Interviewer: The starting design is a nanobody against an ASCH domain-containing protein.

The target sequence is: MFPEEAETKRSKNKPEDTVCQADSNKKSDRKLMIGDKMTPQELWNQYKRVNPNIGDSIDAWQFGAEPDQLAQLVLKGVKTATASAYDLYKVDNEPLPQKDSYDVILDSQNQAICIIQIIKVSVVPFKEVSDEHAFKEGEGDRSLTWWQDSHRKIFTQWFKDAALTFKEDSLIVLEEFRCVYPHLTNKSKNAIMD

The starting nanobody is: QVQLVESGGALVQPGGSLRLSCAASGRSISRYSVRWYRQAPGKEREWVAYINRGGTEILYEDSVKGRFTISRDDARNTVYLQMNSLKPEDTAVYYCAAEILVIRGIRVYWGQGTQVTVSS

The two are predicted to dock like this:
């Protein structure tokens, strides 16, 4: 039930995003520089050639807001952290992220953009999230205030959708990660911002 | 969590029909929106069709509208793509992808693909 409710509520704007995604797949492909229209399996296989120990289980996902921009920030090394709500893992029956696991980051058209490795996982109350973490998330002006304002709104809605109440002491799962594939030169990173 | 296996790809003549299946295991497909994609040799992968959870919203790429029909049978844990009036330009590997909004954002699961070849 909860995944269905979460899908319905959190994806309410997704039908419009999905229609745009269908049309945007053709448009946004012309903006992508590396790996046009790559599946997670294809990107995973490329990375496996240089890191054969990563296994066969692929965890691929889009960021919940601005997936095109945030994926590019990860590719550039500007975004090296993300946050999620601890209580929602049980609601969605999903395991917590694990240190040293690898994930494929997708764009809004579900194309594989990069592979990240999780290098640190911690759980802290929302009110205790640090300005260092907010900076690593790379979003907005990278300030703690901006991070708190945006994530309070998002988590309040997601908790409400799950019949929970978000509070300032609600536990947040913090992940730090690095982009491990592909590696971009500084010149290529600047071109992606264009 | 969910594993997807496509089937039904074949060699057919122009004007023919095929039905592709996207069979889910590990979890119920009813939790997911599903998309079909295709990729021709040397070409970029392109979106083909979409069906939301519950089947109340269905969308098609313009080149397949009126010829292709996406449907879901949640009791059989399977999503279908009925392809009619097939043309040589429909030749591609067809993939299904299941999408679910989760804690981090939108998690996407892909199948391995099934080959469709349309030639005389």
């Amino acid at each position: 039930m909860f995944p269905e409710e979460a899908e319905t509520k959190r994806s309410k704007n997704k039908p419009e995003d999905t229609v745009c995604q269908a049309d945007s797949n053709k448009k946004s492909d012309r903006k992508l520089m590396i790996g046009d229209k790559m599946t997670p399996q294809e990107l995973w296989n490329q990375y496996k050639r240089v890191n054969p120990n990563i296994g066969d289980s692929i965890d691929a996902w889009q960021f919940g807001a601005e997936p095109d921009q945030l994926a590019q920030l990860v590719l550039k090394g500007v975004k090296t952290a993300t946050a999620s709500a601890y209580d929602l893992y049980k609601v969605d029956n999903e395991p917590l992220p694990q240190k040293d696991s690898y994930d494929v980051i997708l764009d809004s058209q579900n194309q594989a953009i990069c592979i990240i490795q999780i290098i640190k996982v911690s759980v802290v109350p929302f009110k205790e999230v640090s300005d260092e973490h907010a900076f690593k998330e790379g979003e907005g002006d990278r300030s703690l205030t901006w991070w708190q304002d945006s994530h309070r709104k998002i988590f309040t809605q997601w908790f409400k959708d799950a019949a929970l109440t978000f509070k300032e002491d609600s536990l947040i799962v913090l992940e730090e990660f690095r982009c491990v594939y592909p590696h971009l030169t500084n010149k290529s990173k600047n071109a992606i911002m264009d | 969590q969910v594993q997807l296996v496509e089937s039904g790809g074949a060699l057919v003549q122009p004007g023919g029909s095929l039905r592709l299946s996207c069979a889910a295991s590990g979890r119920s497909i009813s939790r997911y929106s599903v998309r079909w994609y295709r990729q021709a040799p040397g070409k970029e992968r392109e979106w083909v069709a979409y069906i939301n959870r519950g089947g109340t919203e269905i969308l098609y790429e313009d080149s397949v509208k009126g010829r292709f029909t996406i449907s879901r049978d949640d009791a059989r844990n399977t999503v279908y793509l009925q392809m009619n009036s097939l043309k040589p330009e429909d030749t591609a590997v067809y993939y299904c992808a299941a999408e679910i909004l989760v804690i981090r954002g939108i998690r996407v699961y892909w199948g391995q693909g099934t080959q469709v070849t349309v030639s005389s």

How does it sit on the target?

Designer: Mostly through CDR3, its third binding loop. With each chain numbered sequentially, binder Ile106 and Val108 form backbone-to-backbone hydrogen bonds with target Gln62 and Ala60. Binder Arg104 and Arg107 make salt bridges, Ile103 meets a partly hydrophobic patch, and the other loops and framework add contacts. Every structure and outcome here is computed, not measured in an assay.

Interviewer: What does the replacement R104D do?

Designer: Binder Arg104 rests against target Trp61 and forms salt bridges with target Asp103 and Glu175. With aspartate, predicted binding is weaker. The candidate has no reliable pose, but a negative charge probably suits those acidic partners poorly.

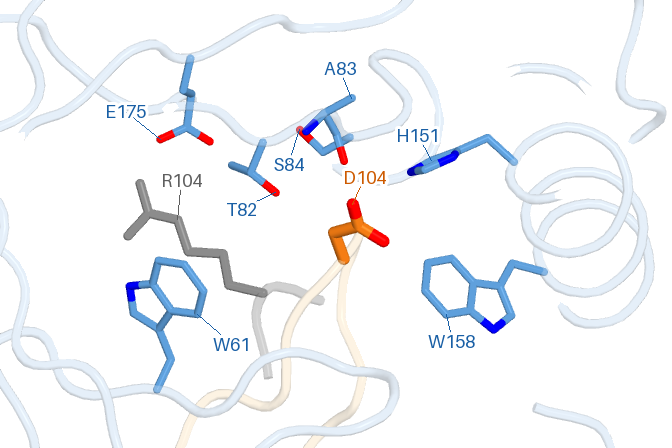
R104D is shown with the old side chain gray, the new one orange, and target residues including Trp61 and Glu175 blue. Here and below, any dashes link polar atoms that lie close in one sampled model; the description keeps to bonds found in a majority of the models.

Interviewer: And R104Y, an aromatic ring for the arginine beside target Trp61?

Designer: It is predicted to destabilize the complex. Its contacts are uncertain, though any ring packing presumably fails to make up for the salt bridges.

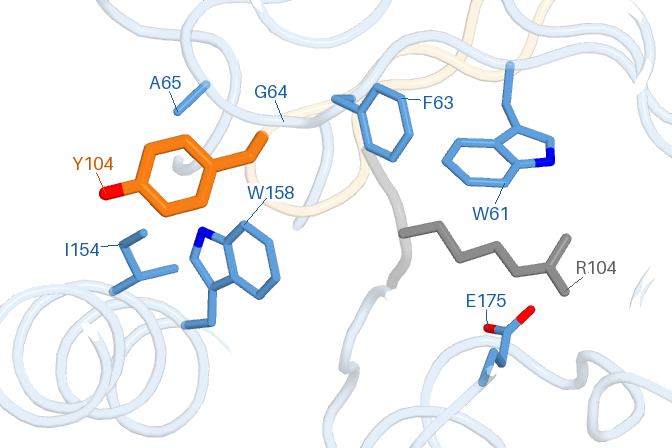
R104Y is laid onto the earlier pose, near target Trp61, Phe63 and Glu175.

Interviewer: What about S33G, in CDR1?

Designer: Binder Ser33 only grazes target Glu7. Predicted binding is about the same, so the start remains the best design so far. Glycine has no steady contact, the pose shifts, and binder Arg45 gains a hydrogen bond to the backbone of target Asn110, without evident net benefit.

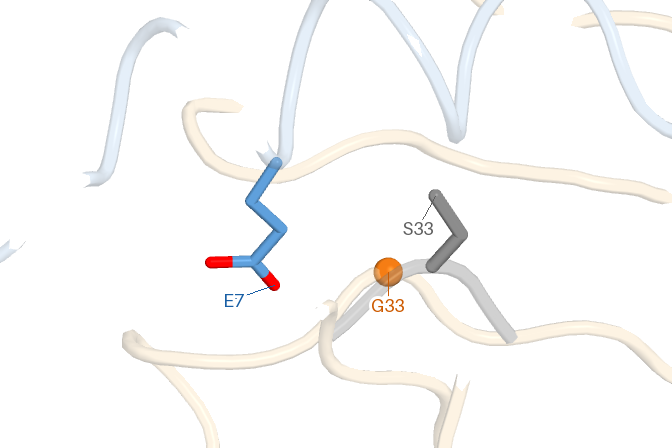
S33G is shown beside target Glu7.

Interviewer: Back in CDR3, how does G105V fare?

Designer: Binder Gly105 lightly brushes target Gln62, Phe63 and Gly64. Valine brings a predicted loss, and the binder cannot be placed with confidence. The loop may need glycine's small size or its unusual range of backbone angles.

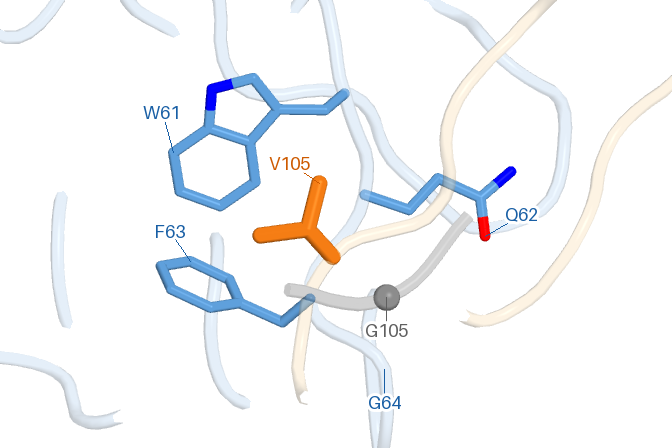
G105V appears with target Trp61, Gln62, Phe63 and Gly64.

Interviewer: What happens with I103Y?

Designer: Binder Ile103 lies against target Ser84, Leu88, Tyr89 and Asp92. Predicted binding hardly changes, and isoleucine stays. Tyrosine keeps the contacts with Leu88 and Tyr89, suggesting that this hydrophobic pair accepts different shapes.

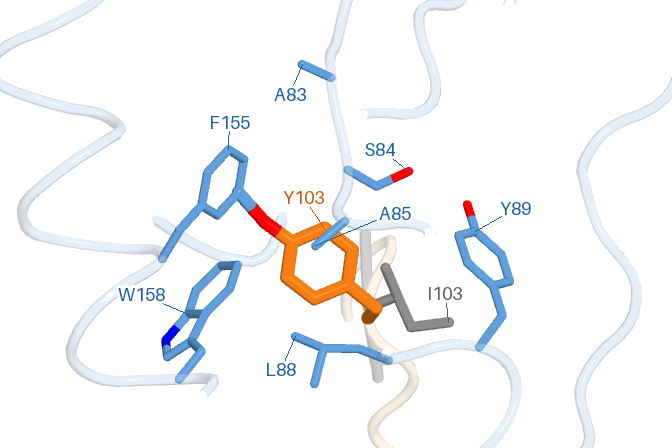
I103Y is shown among target Ser84, Leu88, Tyr89 and Trp158.

Interviewer: And I106S?

Designer: Binder Ile106 pairs its backbone with that of target Gln62. Serine is predicted to destabilize the complex, leaving no dependable pose. Although the bond uses backbone atoms, isoleucine's branched side chain may favor the extended shape that pairing needs.

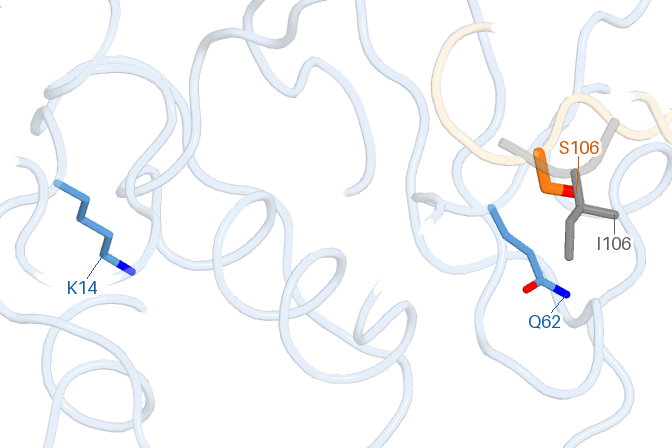
I106S is drawn with target Lys14 and Gln62.

Interviewer: What about R104W?

Designer: It puts the largest aromatic side chain where binder Arg104 meets target Trp61, Asp103 and Glu175. Predicted binding is weaker, and the placement is unresolved. Aspartate, tyrosine and tryptophan all lack arginine's positive charge, a plausible common cause.

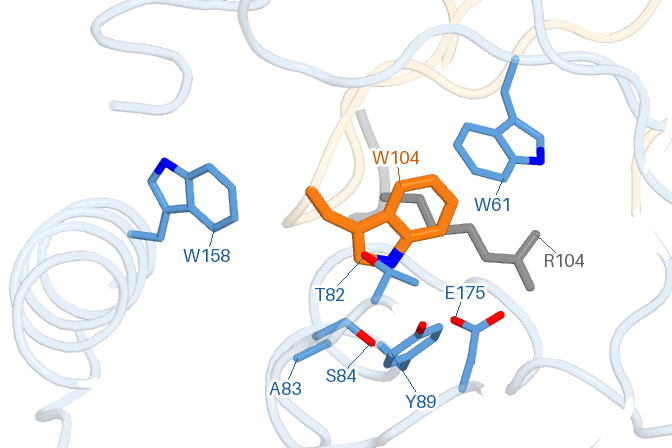
R104W appears near target Trp61, Tyr89, Trp158 and Glu175.

Interviewer: How does R53K, in CDR2, compare?

Designer: Binder Arg53 contacts target Glu4 and Glu7, forming a salt bridge with Glu4. Lysine gives a predicted gain, and this candidate becomes the best design so far. Lys53 has no steady target contact, the pose shifts, and binder Leu101 loses its packing against target Arg10. These contacts don't explain the gain.

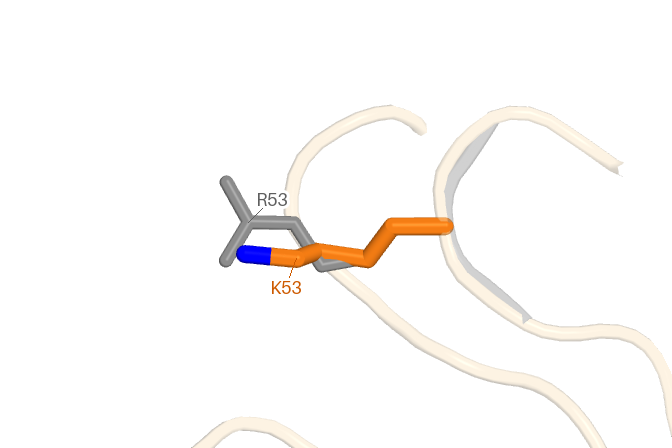
R53K is shown with the old binder laid onto the new pose and no target residue close enough to draw.

Interviewer: With Lys53 carried forward, what does I106R do?

Designer: Binder Ile106 now rests against target Gln62 as well as bonding to its backbone. The result is a predicted loss, with no trustworthy pose. Like serine, arginine gives up a hydrophobic side chain that branches near the backbone, which may be what matters.

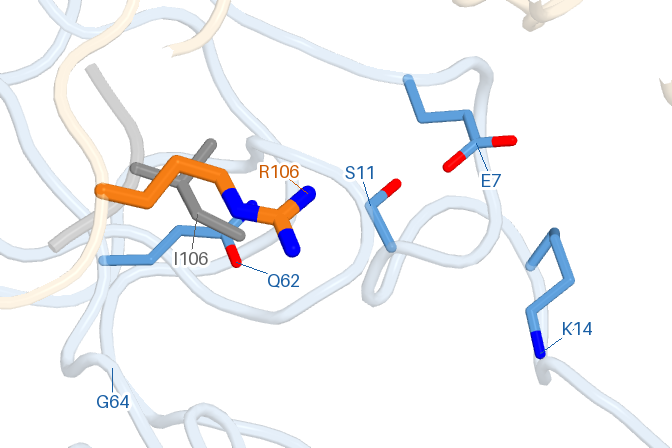
I106R is drawn with target Glu7, Lys14 and Gln62.

Interviewer: And R107P, next door?

Designer: In this design, binder Arg107 forms a salt bridge with target Asp59. Proline is predicted to destabilize the complex severely. No clear arrangement emerges, but proline removes the charge and probably distorts the backbone between the paired binder residues Ile106 and Val108.

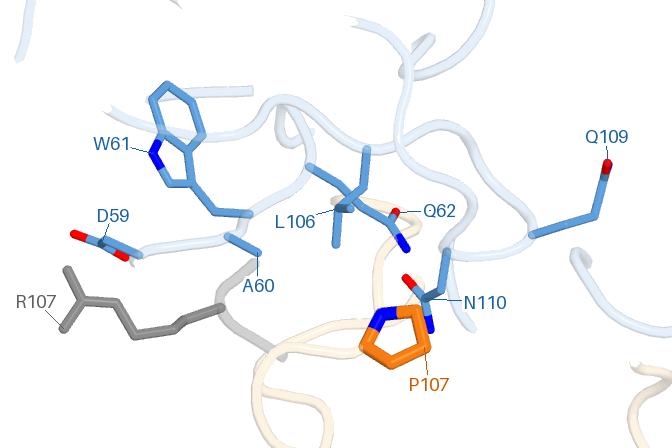
R107P is laid onto the earlier pose, near target Asp59, Ala60, Trp61 and Gln62.

Interviewer: What comes of V108L?

Designer: Binder Val108 bonds to the backbone of target Ala60 and nestles against target Leu106 and Asn110. Predicted binding is far weaker with leucine. The pose is uncertain, but leucine is longer and branches farther out, so it may crowd the site and disturb the pairing.

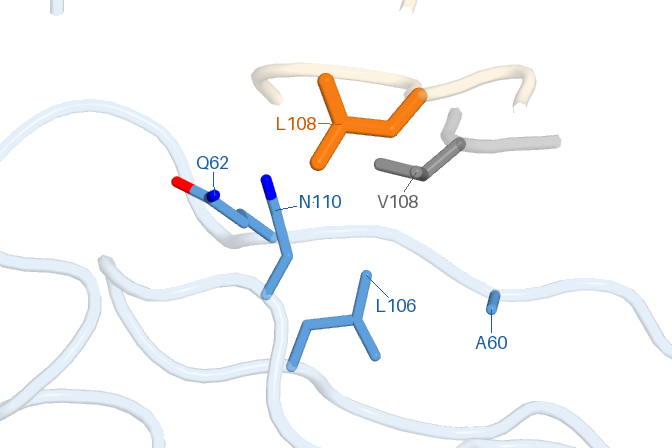
V108L is shown with target Ala60, Gln62, Leu106 and Asn110.

Interviewer: How about I106N?

Designer: This puts a small amide where binder Ile106 meets target Gln62. The predicted loss is large, and the new contacts cannot be assigned. Serine, arginine and asparagine together suggest a need for a hydrophobic residue that favors an extended backbone.

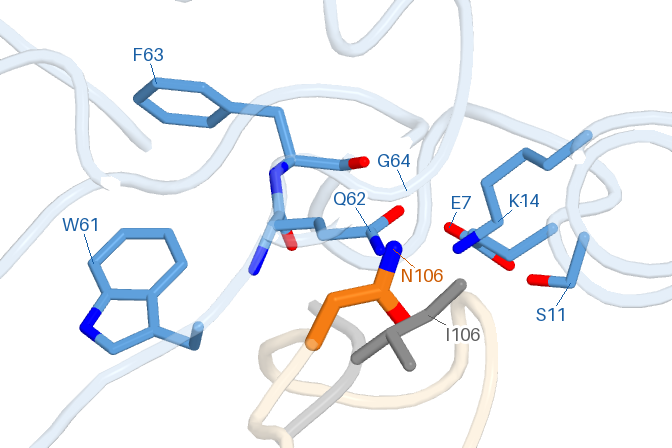
I106N is laid onto the earlier pose, near target Trp61, Gln62 and Phe63.

Interviewer: What does Y50F do in CDR2?

Designer: Binder Tyr50 has no consistent contact with the target. Removing its hydroxyl leaves predicted binding essentially unchanged, so the replacement is not kept. Phenylalanine finds no steady partner either, and binder Trp47 loses a seemingly dispensable contact with target Pro15.

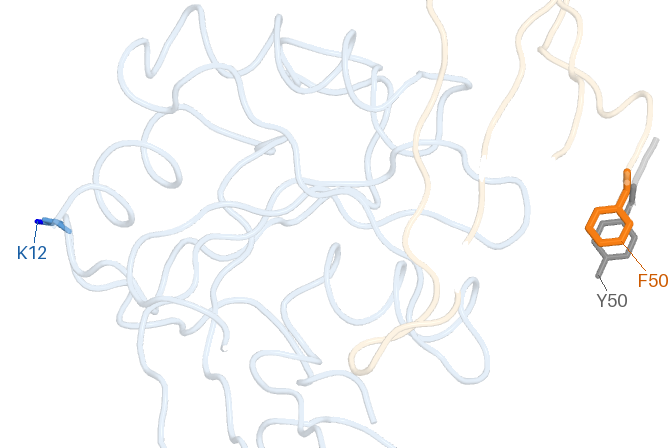
Y50F appears with target Lys12.

Interviewer: And R107N, where the binder's arginine pairs with target Asp59?

Designer: Predicted binding is weaker, without a reliable pose. Asparagine and proline both forfeit the salt bridge, which likely contributes to both losses. Proline's backbone constraint may account for its larger one.

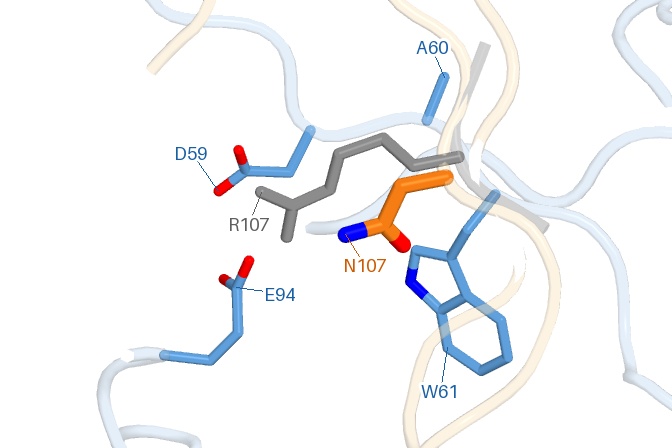
R107N is drawn with target Asp59, Ala60, Trp61 and Glu94.

Interviewer: What about reversing a CDR1 charge with R35D?

Designer: Binder Arg35 makes only glancing contact with target Ser11 and Lys14. Predicted binding stays level, and arginine is retained. The pose shifts and Asp35 forms a salt bridge with target Lys27, so a new ion pair need not bring a gain.

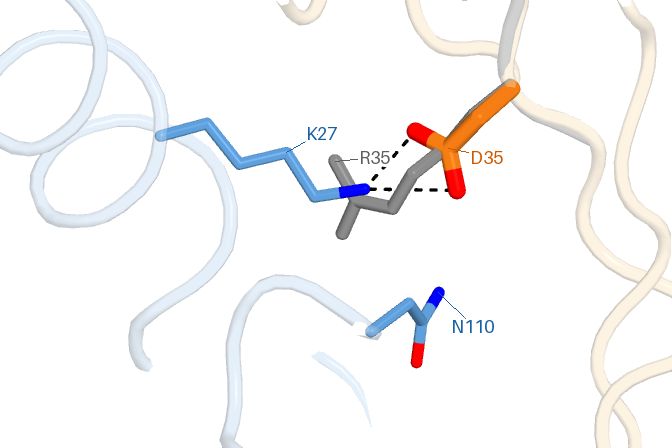
R35D is shown near target Lys27 and Asn110, with the old binder laid onto the new pose.

Interviewer: How does V102I fare?

Designer: Binder Val102, in CDR3, just brushes target Glu94. Isoleucine is predicted to stabilize the complex greatly, making this the best design so far. It still only grazes Glu94, so the contacts don't account for the effect. The extra carbon might help the loop hold its shape.

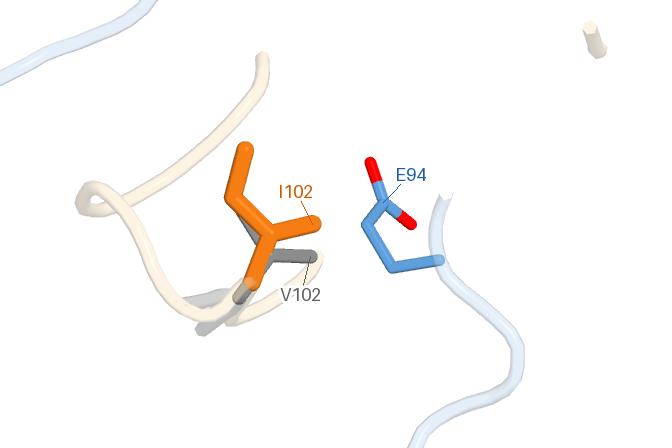
V102I appears beside target Glu94.

Interviewer: With Lys53 and Ile102 in place, what does I103P do?

Designer: Binder Ile103 here contacts target Phe2, Leu88, Tyr89 and Asp92. Predicted binding is stronger with proline, which is kept. Pro103 lies against target Leu88, Tyr89, Asp92 and Glu94, the pose shifts, and binder Arg45 no longer rests on target Thr39. Isoleucine, tyrosine and proline all reach the hydrophobic pair, so proline's advantage may come from stiffening the loop.

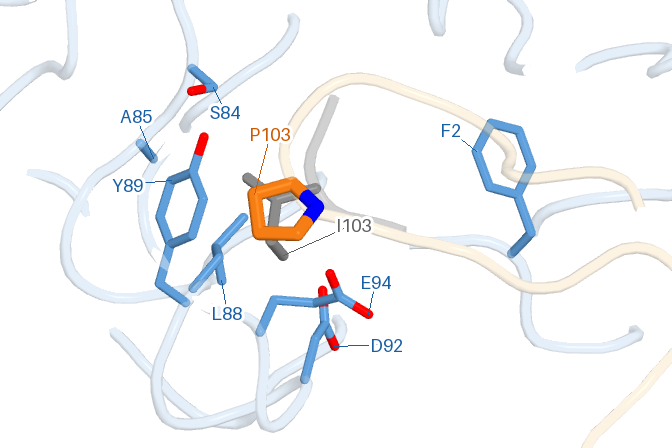
I103P is shown among target Phe2, Leu88, Tyr89, Asp92 and Glu94.

Interviewer: Which candidate is best overall?

Designer: The one combining R53K, V102I and I103P, whose predicted binding is far stronger than the start's, with a confidently modelled interface.

Its sequence is: QVQLVESGGALVQPGGSLRLSCAASGRSISRYSVRWYRQAPGKEREWVAYINKGGTEILYEDSVKGRFTISRDDARNTVYLQMNSLKPEDTAVYYCAAEILIPRGIRVYWGQGTQVTVSS

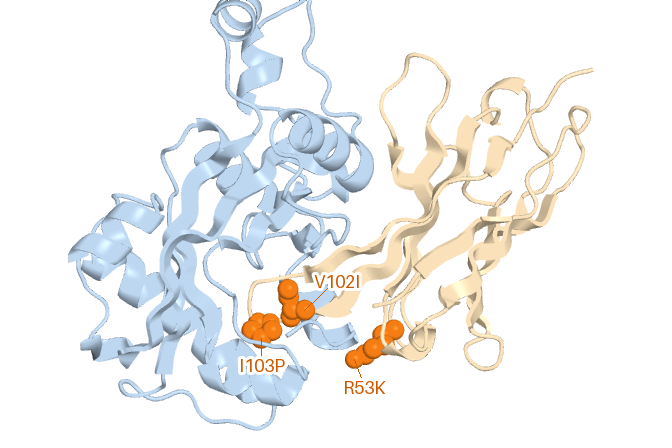
The whole final complex has the target pale blue and the binder pale orange, with R53K, V102I and I103P as orange spheres.

Interviewer: What does this target want from a binder?

Designer: The predictions favor a CDR3 that pairs its backbone with target Gln62 and Ala60, using hydrophobic residues branched near the backbone: Ile106 and Val108. They favor positive charge at binder Arg104, for target Asp103 and Glu175, and at binder Arg107, for target Asp59 and Glu94.

Nonpolar side chains suit binder positions 102 and 103. In the final complex, Ile102 rests against target Trp61 and Glu94, and Pro103 covers target Leu88 and Tyr89. Binder Tyr37, Glu99 and Trp110 add hydrogen bonds to target Asn110, though no candidate tests them. Lysine is favored over arginine at binder position 53, for unclear reasons.

The predictions argue against replacing either CDR3 arginine with a neutral or acidic residue, enlarging Gly105 to valine, making position 106 polar, putting proline at 107, or lengthening Val108 to leucine.